User: The target is a DUF4242 domain-containing protein from Candidatus Curtissbacteria, a family named for its unknown function. The binder is an antibody Fv, with a heavy chain (HC) and a light chain (LC), each numbered sequentially from 1.
Target sequence: MPFFIGVHKFPQALSDEEIEGKWAKYKQSCATLGIKPVKLHYNGAKASAFCETEASSEEEVTKAHEAAGLTVDEVIETKAAAKI
Starting HC and LC: VH: QVQLVQSGAEVKKPGSSVKVSCKASGGSSSINGLSWVRQAPGQGLEWMGGILHYRGRLNYAQKFQGRVTITADESTSTAYMELSSLRSEDTAVYYCARIWGGFTISHFDVWGKGTTVTVSS VL: QSVLTQPPSVSAAPGQKVTISCSGSSSNVGFHDVSWYQQLPGTAPKLLIYDDSKRASGIPDRFSGSKSGTSATLGITGLQTGDEADYYCGTVDTSGGVEIVFGGGTKLTVL

Co-folded model of the target and the binder:
Amino acid sequence: MPFFIGVHKFPQALSDEEIEGKWAKYKQSCATLGIKPVKLHYNGAKASAFCETEASSEEEVTKAHEAAGLTVDEVIETKAAAKI
Amino acid sequence: QVQLVQSGAEVKKPGSSVKVSCKASGGSSSINGLSWVRQAPGQGLEWMGGILHYRGRLNYAQKFQGRVTITADESTSTAYMELSSLRSEDTAVYYCARIWGGFTISHFDVWGKGTTVTVSS
Amino acid sequence: QSVLTQPPSVSAAPGQKVTISCSGSSSNVGFHDVSWYQQLPGTAPKLLIYDDSKRASGIPDRFSGSKSGTSATLGITGLQTGDEADYYCGTVDTSGGVEIVFGGGTKLTVL
């Protein structure tokens, strides 16, 4: 399955609790849609978050955000270079 | 600060269409996250549809599906709402409203002043 | 359209407290964040509360929000005559497609 990065740029800084709460809603929506939320990378002080999802398409990731009641600024299919 | 500037009042005949504009200015000029909300005289707020995600992805309230068309022009930072087959029940104030990016899609922090549409028979 | 239920009206004297309820379901209030709006006569709505309990910028702390189960509550203390307005709750509903829904509104009278 492809990996997707959801890009989030907030209009203001957010606390860790605010960002993590929204990630929790997203994880529930992913479970309902049968796609895998992999990881969230975020920096609240920089008003930024990047969510990783394993899904069949960009459309599935966008629908998971909708179902969680969340916006997303961009959804990009990605590949990861091997570690080490 | 972001401001939403709407087009002027309209008087329409039943069976016609109306197209209301909403221009975003100041701060971020993006029109992603714009919704349309109407309010008939003495009535509550009613969501019609909106541009809720990046790349202009649209959602419509089921009540208005088939009669409402929401479009956008990114080059002018302007969204449009067109309501067709007008009836007297469509007499209302039509608001555009914006959500923050990365927040709940029902969190409208900026509202236009409204456009009065009167449908007279 | 909306399944969010608010009382049609509430009233209290200046300086007193009122609460306004917003009852929904597991597909809206029970899962999604609730916002509250104030609409003064002849004006556009104004955001008061977002994410169930957080005050929007410039909103005084006498406005508060909370949620329990499928019911949300707006609290207003130290009532002023300028608080006389219509108040709406709003949230996402996902019982079918994704829609934004509002309560029917509550008229606050300050007597």
């Amino acid at each position: 399955m492809p990996f997707f990065i959801g890009v989030h740029k907030f209009p203001q800084a957010l606390s860790d609790e605010e960002i993590e709460g929204k990630w929790a809603k997203y994880k529930q929506s992913c479970a309902t849609l049968g796609i895998k939320p992999v990881k969230l990378h975020y920096n609240g002080a920089k008003a930024s978050a990047f969510c990783e999802t394993e899904a069949s398409s960009e459309e599935e990731v966008t629908k998971a955000h909708e179902a969680a009641g969340l916006t997303v600024d961009e959804v990009i299919e990605t590949k990861a270079a091997a570690k080490i | 600060q972001v401001q939403l500037v709407q087009s002027g009042a309209e008087v329409k005949k039943p069976g016609s269409s109306v197209k209301v504009s909403c221009k975003a200015s100041g701060g971020s000029s993006s029109i992603n996250g714009l919704s349309w909300v109407r309010q008939a005289p003495g009535q509550g707020l009613e969501w019609m549809g909106g541009i809720l995600h990046y790349r202009g992805r649209l959602n419509y309230a089921q009540k208005f599906q088939g009669r409402v068309t929401i479009t956008a022009d990114e080059s002018t930072s302007t969204a449009y709402m067109e309501l067709s087959s007008l009836r007297s029940e469509d007499t209302a104030v039509y608001y555009c409203a914006r959500i923050w990016g990365g927040f709940t899609i029902s969190h409208f922090d900026v509202w236009g002043k409204g456009t009065t549409v009167t449908v007279s028979s | 359209q909306s399944v969010l239920t608010q009382p049609p009206s509430v009233s209290a004297a200046p300086g007193q407290k009122v609460t306004i309820s917003c009852s929904g379901s597991s597909s809206n209030v029970g899962f999604h964040d609730v916002s509250w709006y104030q609409q003064l006569p002849g004006t556009a709505p104004k955001l008061l509360i977002y994410d169930d309990s957080k005050r929007a910028s410039g909103i005084p702390d006498r406005f508060s929000g909370s949620k329990s189960g499928t019911s949300a509550t707006l609290g207003i203390t130290g009532l002023q005559t300028g608080d006389e307005a219509d108040y709406y709750c709003g949230t996402v509903d996902t019982s079918g497609g994704v829609e934004i829904v509002f309560g029917g509104g509550t008229k606050l009278t300050v007597l």
Where does the starting design sit?

Advisor: It sits over two helices, the loop after the second, and the strand beyond. HC reaches the target's acidic helix residues E58, E59 and E66, the G69-L70-T71 loop, strand residues D73 to V75, and P11. LC faces the target's lysines K22 and K25, plus A68 and E66. The structures and every verdict on binding here are computed; nothing has been measured.

User: Round 1 makes two LC mutations: F to H at position 31 and V to K at position 98. What do the old residues do?

Advisor: F31 packs against the target's K25 and makes a backbone hydrogen bond to it, while V98 packs against E66. With both mutations, predicted binding is strongly reduced, so the reference stays. The new pose is too uncertain to read contacts from, so the cause remains open.

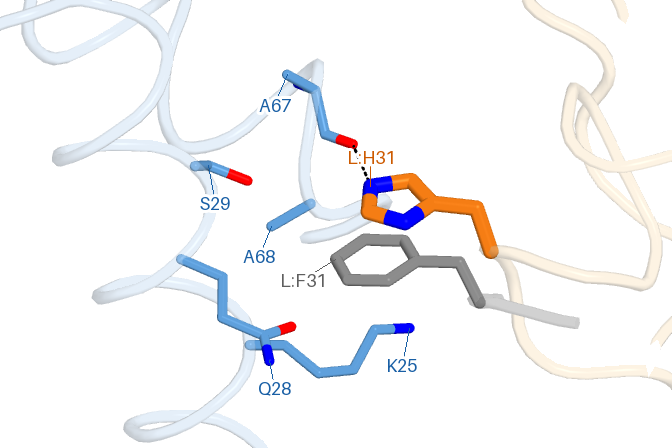
F to H at LC position 31, with the old side chain in gray, the new one in orange and target residues K25, Q28, S29, A67 and A68 in blue. Here and below, any dashes link polar atoms that lie close in one sampled model; some don't hold up in repeat predictions, and the text doesn't count them.

User: Round 2 moves to HC: G to P at position 101 and F to M at position 103.

Advisor: G101 only grazes the target's K9, F10 and P11. F103 packs on L14 and K22 and pairs backbone to backbone with T71. Predicted binding is improved, and the double mutant becomes the reference. M103 now packs on P11 and keeps its backbone bonding to T71; P101 still makes only light contact. Methionine is hydrophobic but flexible, which may suit this patch, though the two mutations aren't separated.

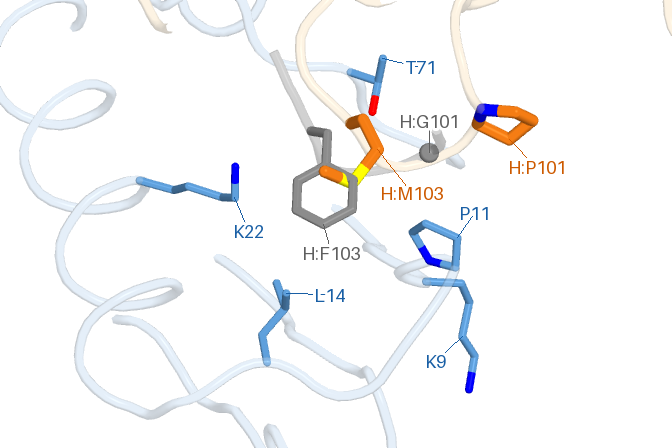
G to P at HC position 101 and F to M at HC position 103, beside target residues K9, P11, L14, K22 and T71.

User: Round 3 has R to S at position 55 and T to S at position 104, both in HC. What is at stake?

Advisor: R55 forms a salt bridge with the target's E58, and T104 lightly touches K22, G69 and T71. Even with that salt bridge gone, predicted binding is improved, and both serines carry forward. S104 hydrogen-bonds to the backbone of G69, while S55 merely brushes T62. A small polar side chain probably fits well beside G69, but the gain belongs to the pair.

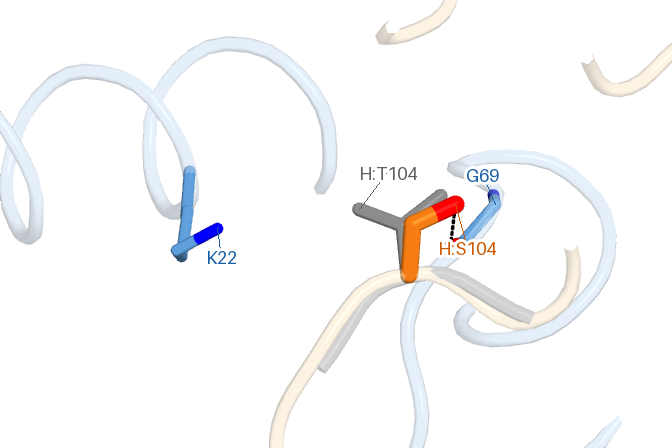
T to S at HC position 104, near target residues K22 and G69.

User: In round 4, HC takes Y to M at position 54 and S to K at position 104.

Advisor: Y54 packs along the target's V72 to V75 and hydrogen-bonds to E58 and to the backbone of V75. S104 holds the backbone of G69. Predicted binding is strongly reduced, and the reference stands. M54 keeps only packing on D73; K104 packs on L70 but lies near K22. Lost polar contacts and two like charges close together plausibly both hurt.

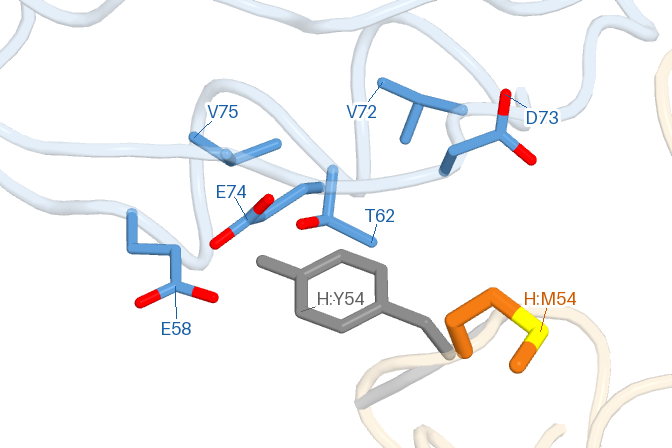
Y to M at HC position 54, with target residues E58, T62, V72, D73, E74 and V75.

User: Round 5 tries Y to F at position 54, a closer relative, with G to S at position 102, again in HC.

Advisor: Y54 has the contacts just described, and G102 makes a backbone hydrogen bond to the target's T71. The verdict is reduced predicted binding; the reference is kept. F54 packs only on D73, S102 just grazes F10, and S104 loses its bond to G69. Phenylalanine lacks tyrosine's hydroxyl, a likely part of the cost, but the change at 102 is mixed in.

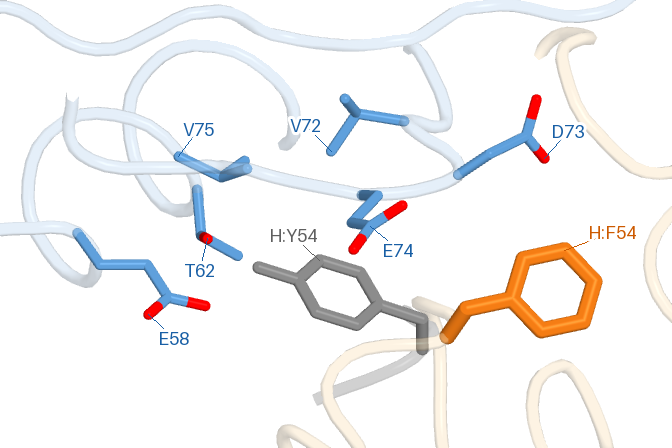
Y to F at HC position 54, facing target residues E58, T62, V72, D73, E74 and V75.

User: Round 6 puts M to F at position 103 and S to T at position 104, returning both HC positions to their starting residues. Does the rest of the reference tolerate that?

Advisor: M103 packs on the target's P11 and bonds to T71 through its backbone; S104 bonds to the backbone of G69. Predicted binding is reduced, so M103 and S104 remain. F103 keeps the listed contacts of M103, whereas T104 only brushes G69. The lost hydrogen bond may matter, perhaps because threonine is bulkier than serine.

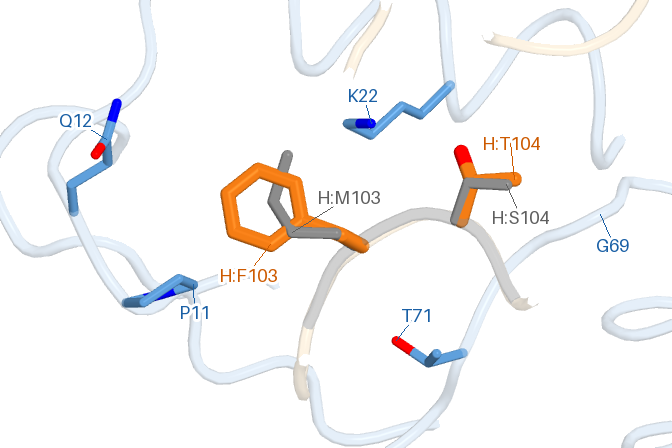
M to F at HC position 103 and S to T at HC position 104, around target residues P11, Q12, K22, G69 and T71.

User: Round 7 changes N to D at position 59 and I to P at position 105 in HC.

Advisor: N59 lightly touches the target's E66. I105 packs on G69, L70 and T71 and pairs with G69 backbone to backbone. Predicted binding is strongly reduced, and neither mutation is kept. D59 places a negative charge near E66, and P105 loses both the backbone pairing and the T71 packing. Charge repulsion and proline's poorer backbone hydrogen bonding are both plausible causes.

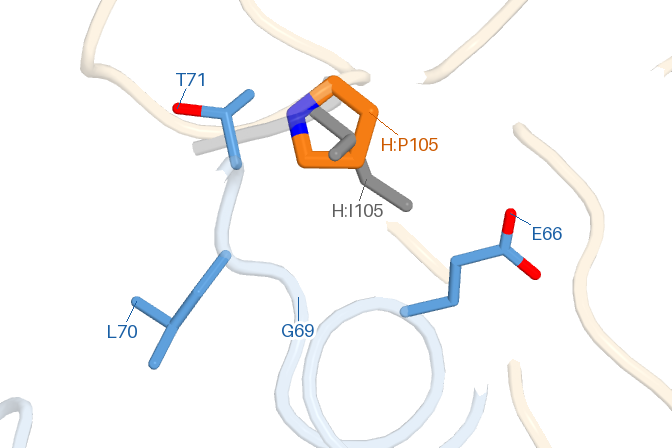
I to P at HC position 105, near target residues E66, G69, L70 and T71.

User: Round 8 turns to LC, with F to V at position 31 and H to Y at position 32.

Advisor: F31 packs on the target's K25 and Q28, and H32 on A68. Predicted binding is strongly reduced; the reference holds. Y32 actually gains packing on G69 and a hydrogen bond to the backbone of A67, but V31 barely reaches K25. The smaller, non-aromatic valine may cover the lysine poorly.

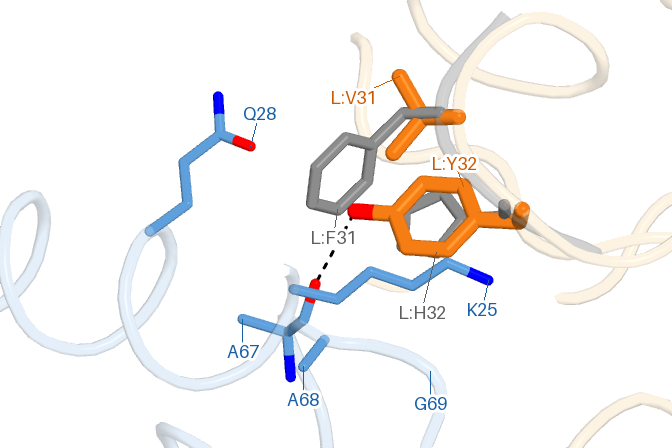
F to V at LC position 31 and H to Y at LC position 32, with target residues K25, Q28, A67, A68 and G69.

User: Round 9 pairs P to E at position 101 with S to H at position 104, in HC.

Advisor: P101 lightly touches the target's K9, P11 and T71, and S104 bonds to the backbone of G69. Predicted binding is reduced, leaving the reference as it was. H104 keeps that bond and adds packing on G69, but E101 sits near D73, and M103 loses its backbone pairing with T71. Repulsion between the two acids is a reasonable suspect.

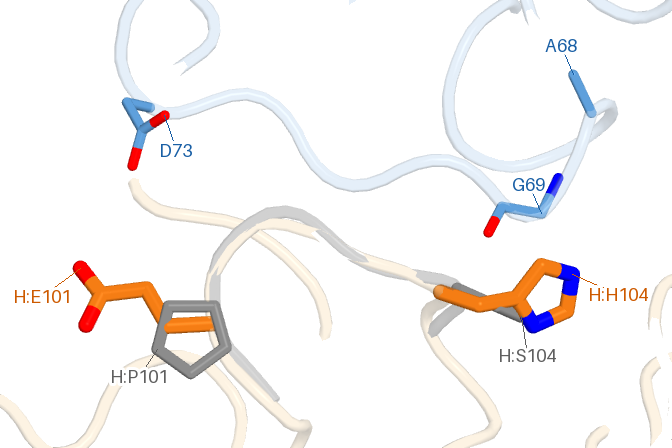
P to E at HC position 101 and S to H at HC position 104, near target residues A68, G69 and D73.

User: Round 10 makes one mutation per chain: Y to R at HC position 54 and V to K at LC position 98.

Advisor: Y54 bonds to the target's E58 and packs along the strand, while V98 packs on E66. Predicted binding is strongly reduced, and the reference is unchanged. K98 does gain a salt bridge with E66, yet R54 packs only on D73. The new charge pair evidently doesn't make up for the rest, perhaps including the tyrosine's lost contacts.

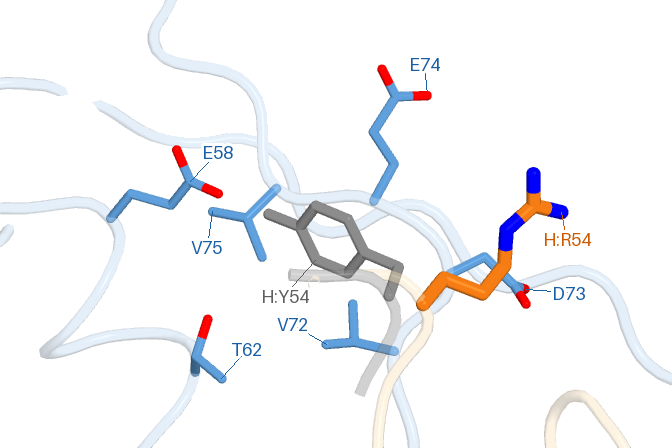
Y to R at HC position 54, with target residues E58, T62, V72, D73, E74 and V75.

User: Round 11 also spans the chains: S to E at HC position 104 and F to Y at LC position 31.

Advisor: S104 bonds to the backbone of the target's G69, and F31 packs on K25 and Q28. Predicted binding is reduced, so both old residues stay. On paper the new contacts look rich: E104 forms salt bridges with K22 and K25, and Y31 bonds to Q28. But S104's bond to G69 goes, as does LC D33's salt bridge with K25. The contacts don't settle why the balance is negative.

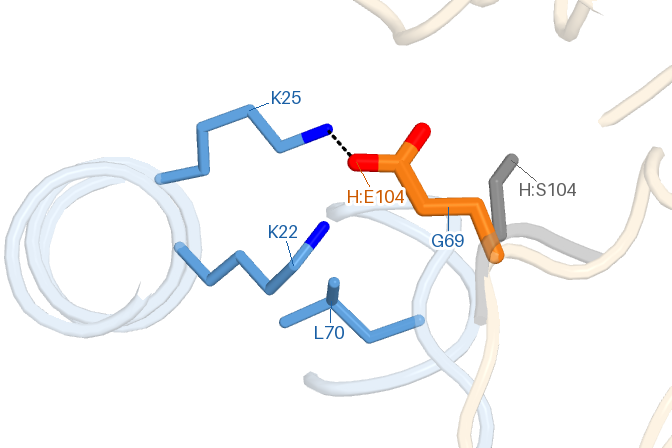
S to E at HC position 104, facing target residues K22, K25, G69 and L70.

User: Round 12 is G to L at position 102 and S to K at position 104 in HC.

Advisor: G102 makes its backbone hydrogen bond to the target's T71, and S104 bonds to the backbone of G69. Predicted binding is strongly reduced; the reference remains. Both bonds vanish. L102 barely touches P11 and T71, and K104 packs on L70, while M103 picks up F10 and L14. Leucine's bulk may disturb a spot where glycine fits.

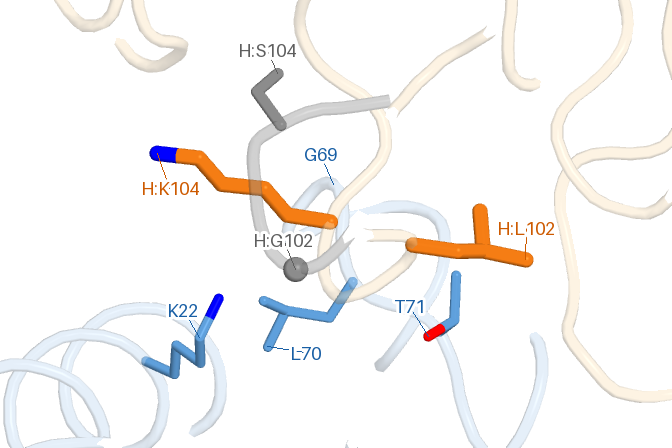
G to L at HC position 102 and S to K at HC position 104, with the old binder laid onto the new pose and target residues K22, G69, L70 and T71.

User: Round 13 alters two LC residues: F to E at position 31 and D to N at position 51.

Advisor: F31 packs on the target's K25 and Q28, and D51 forms a salt bridge with K22. Predicted binding is strongly reduced, and the reference stays put. E31 has a backbone hydrogen bond to K25 but no longer packs there, and N51 only grazes K22. D33 also loses its salt bridge with K25. Removing the negative charge at 51 likely weakens the hold on K22.

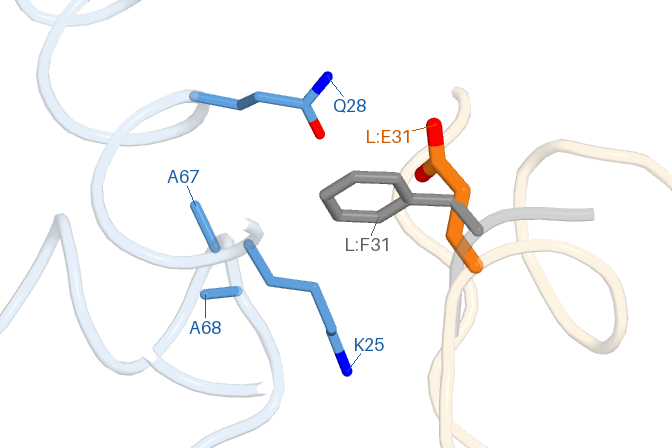
F to E at LC position 31, near target residues K25, Q28, A67 and A68.

User: Round 14 tries F to W at position 31 and T to L at position 94, both in LC.

Advisor: F31 packs on the target's K25 and Q28; T94 packs on A67. Predicted binding is strongly reduced, so neither is adopted. Yet W31 keeps the old packing and adds a backbone hydrogen bond to K25, and L94 still packs on A67. These contacts don't explain the loss.

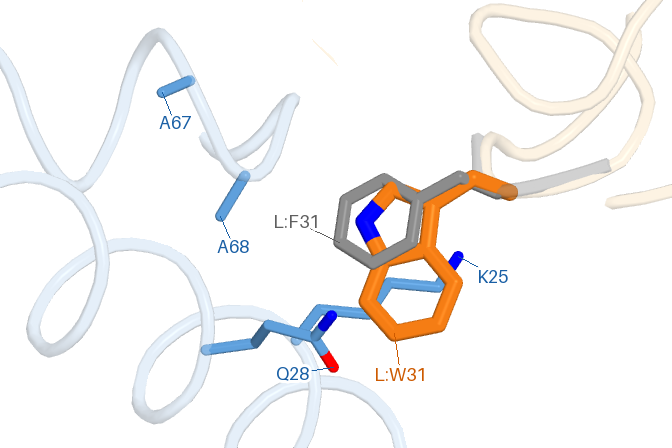
F to W at LC position 31, with target residues K25, Q28, A67 and A68.

User: Round 15 has Y to E at position 54 and S to Y at position 55, side by side in HC.

Advisor: Y54 bonds to the target's E58 and packs along the strand; S55 barely touches T62. Predicted binding is reduced, and the reference is retained. Y55 packs on D73 and E74 and makes a backbone bond to T62, but E54 hardly touches V72 and D73. A negative side chain is probably unwelcome among E58, D73 and E74.

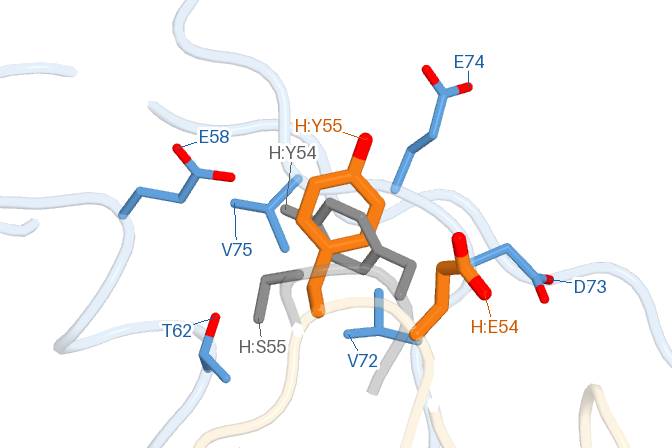
Y to E at HC position 54 and S to Y at HC position 55, beside target residues E58, T62, V72, D73, E74 and V75.

User: Round 16 combines L to I at position 34 and W to L at position 100 in HC.

Advisor: L34 has no steady target contact; W100 packs on the target's P11. Predicted binding is improved, and both mutations enter the reference. L100 still packs on P11, now joined by LC Y50, and LC V92 packs on G69. The smaller hydrophobic leucine may leave room for these neighbors, though the share due to I34 is unknown.

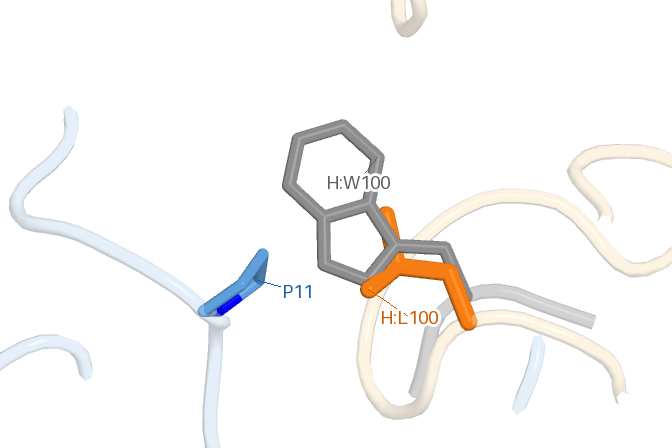
W to L at HC position 100, against target residue P11.

User: Round 17 is R to I at position 57 and G to D at position 102, in HC.

Advisor: R57 forms salt bridges with the target's E59 and E66, and G102 has its backbone bond to T71. Predicted binding is strongly reduced, and the reference survives. I57 has no steady contact, D102 barely touches K22, and both L100 and M103 lose P11. An uncharged isoleucine can't replace the arginine's salt bridges, a likely part of the loss.

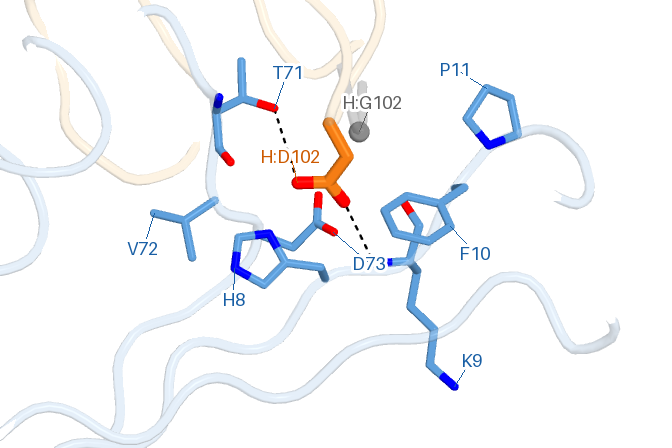
G to D at HC position 102, with target residues H8, K9, F10, P11, T71, V72 and D73.

User: So which design stands as the overall best?

Advisor: It is the reference from round 16, carrying I34, S55, L100, P101, M103 and S104 in HC, with LC unchanged. Its predicted binding is much improved over the start.
Best HC and LC: VH: QVQLVQSGAEVKKPGSSVKVSCKASGGSSSINGISWVRQAPGQGLEWMGGILHYSGRLNYAQKFQGRVTITADESTSTAYMELSSLRSEDTAVYYCARILPGMSISHFDVWGKGTTVTVSS VL: QSVLTQPPSVSAAPGQKVTISCSGSSSNVGFHDVSWYQQLPGTAPKLLIYDDSKRASGIPDRFSGSKSGTSATLGITGLQTGDEADYYCGTVDTSGGVEIVFGGGTKLTVL

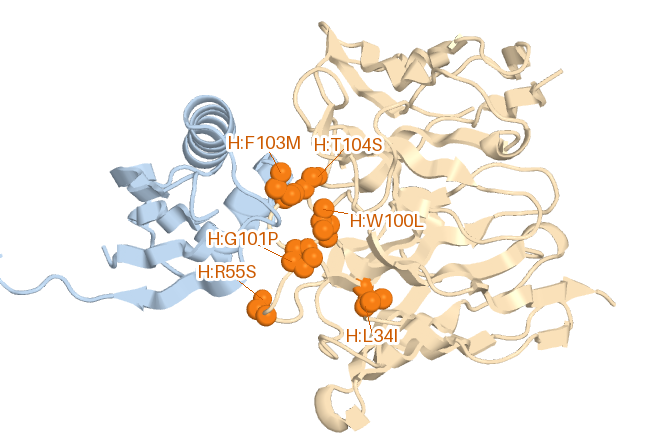
The whole complex, with the target in pale blue, the binder in pale orange and the side chains that differ from the start as orange spheres.

User: What does this target want from a binder?

Advisor: The predictions favor matching each patch. Against the acidic E58, E59 and E66, they favor HC Y54 and R57: tyrosine for packing and hydrogen bonds, arginine for salt bridges. M, F, R and E at 54 all come with reduced predicted binding, though always beside another mutation.

At the G69 to T71 loop, they favor G102, small S104 and hydrophobic I105 in HC. S, L and D at 102 all lose the backbone bond to T71. At 104, T, K, H and E all fare worse in their pairs, even when H keeps the bond to G69 or E gains salt bridges. Around P11, hydrophobic L100 and M103 look suitable.

On LC, D33 and D51 complement K22 and K25, and F31 covers K25; H, V, Y, E and W there all accompany reduced predictions. V98 seems better left alone: K fails in both pairs, even with a salt bridge to E66.

What to avoid, then, is acid near the target's acids, lysine beside K22, and proline at HC 105. A new contact alone is no guarantee of better predicted binding, and since every round pairs two mutations, single changes would be needed to assign credit.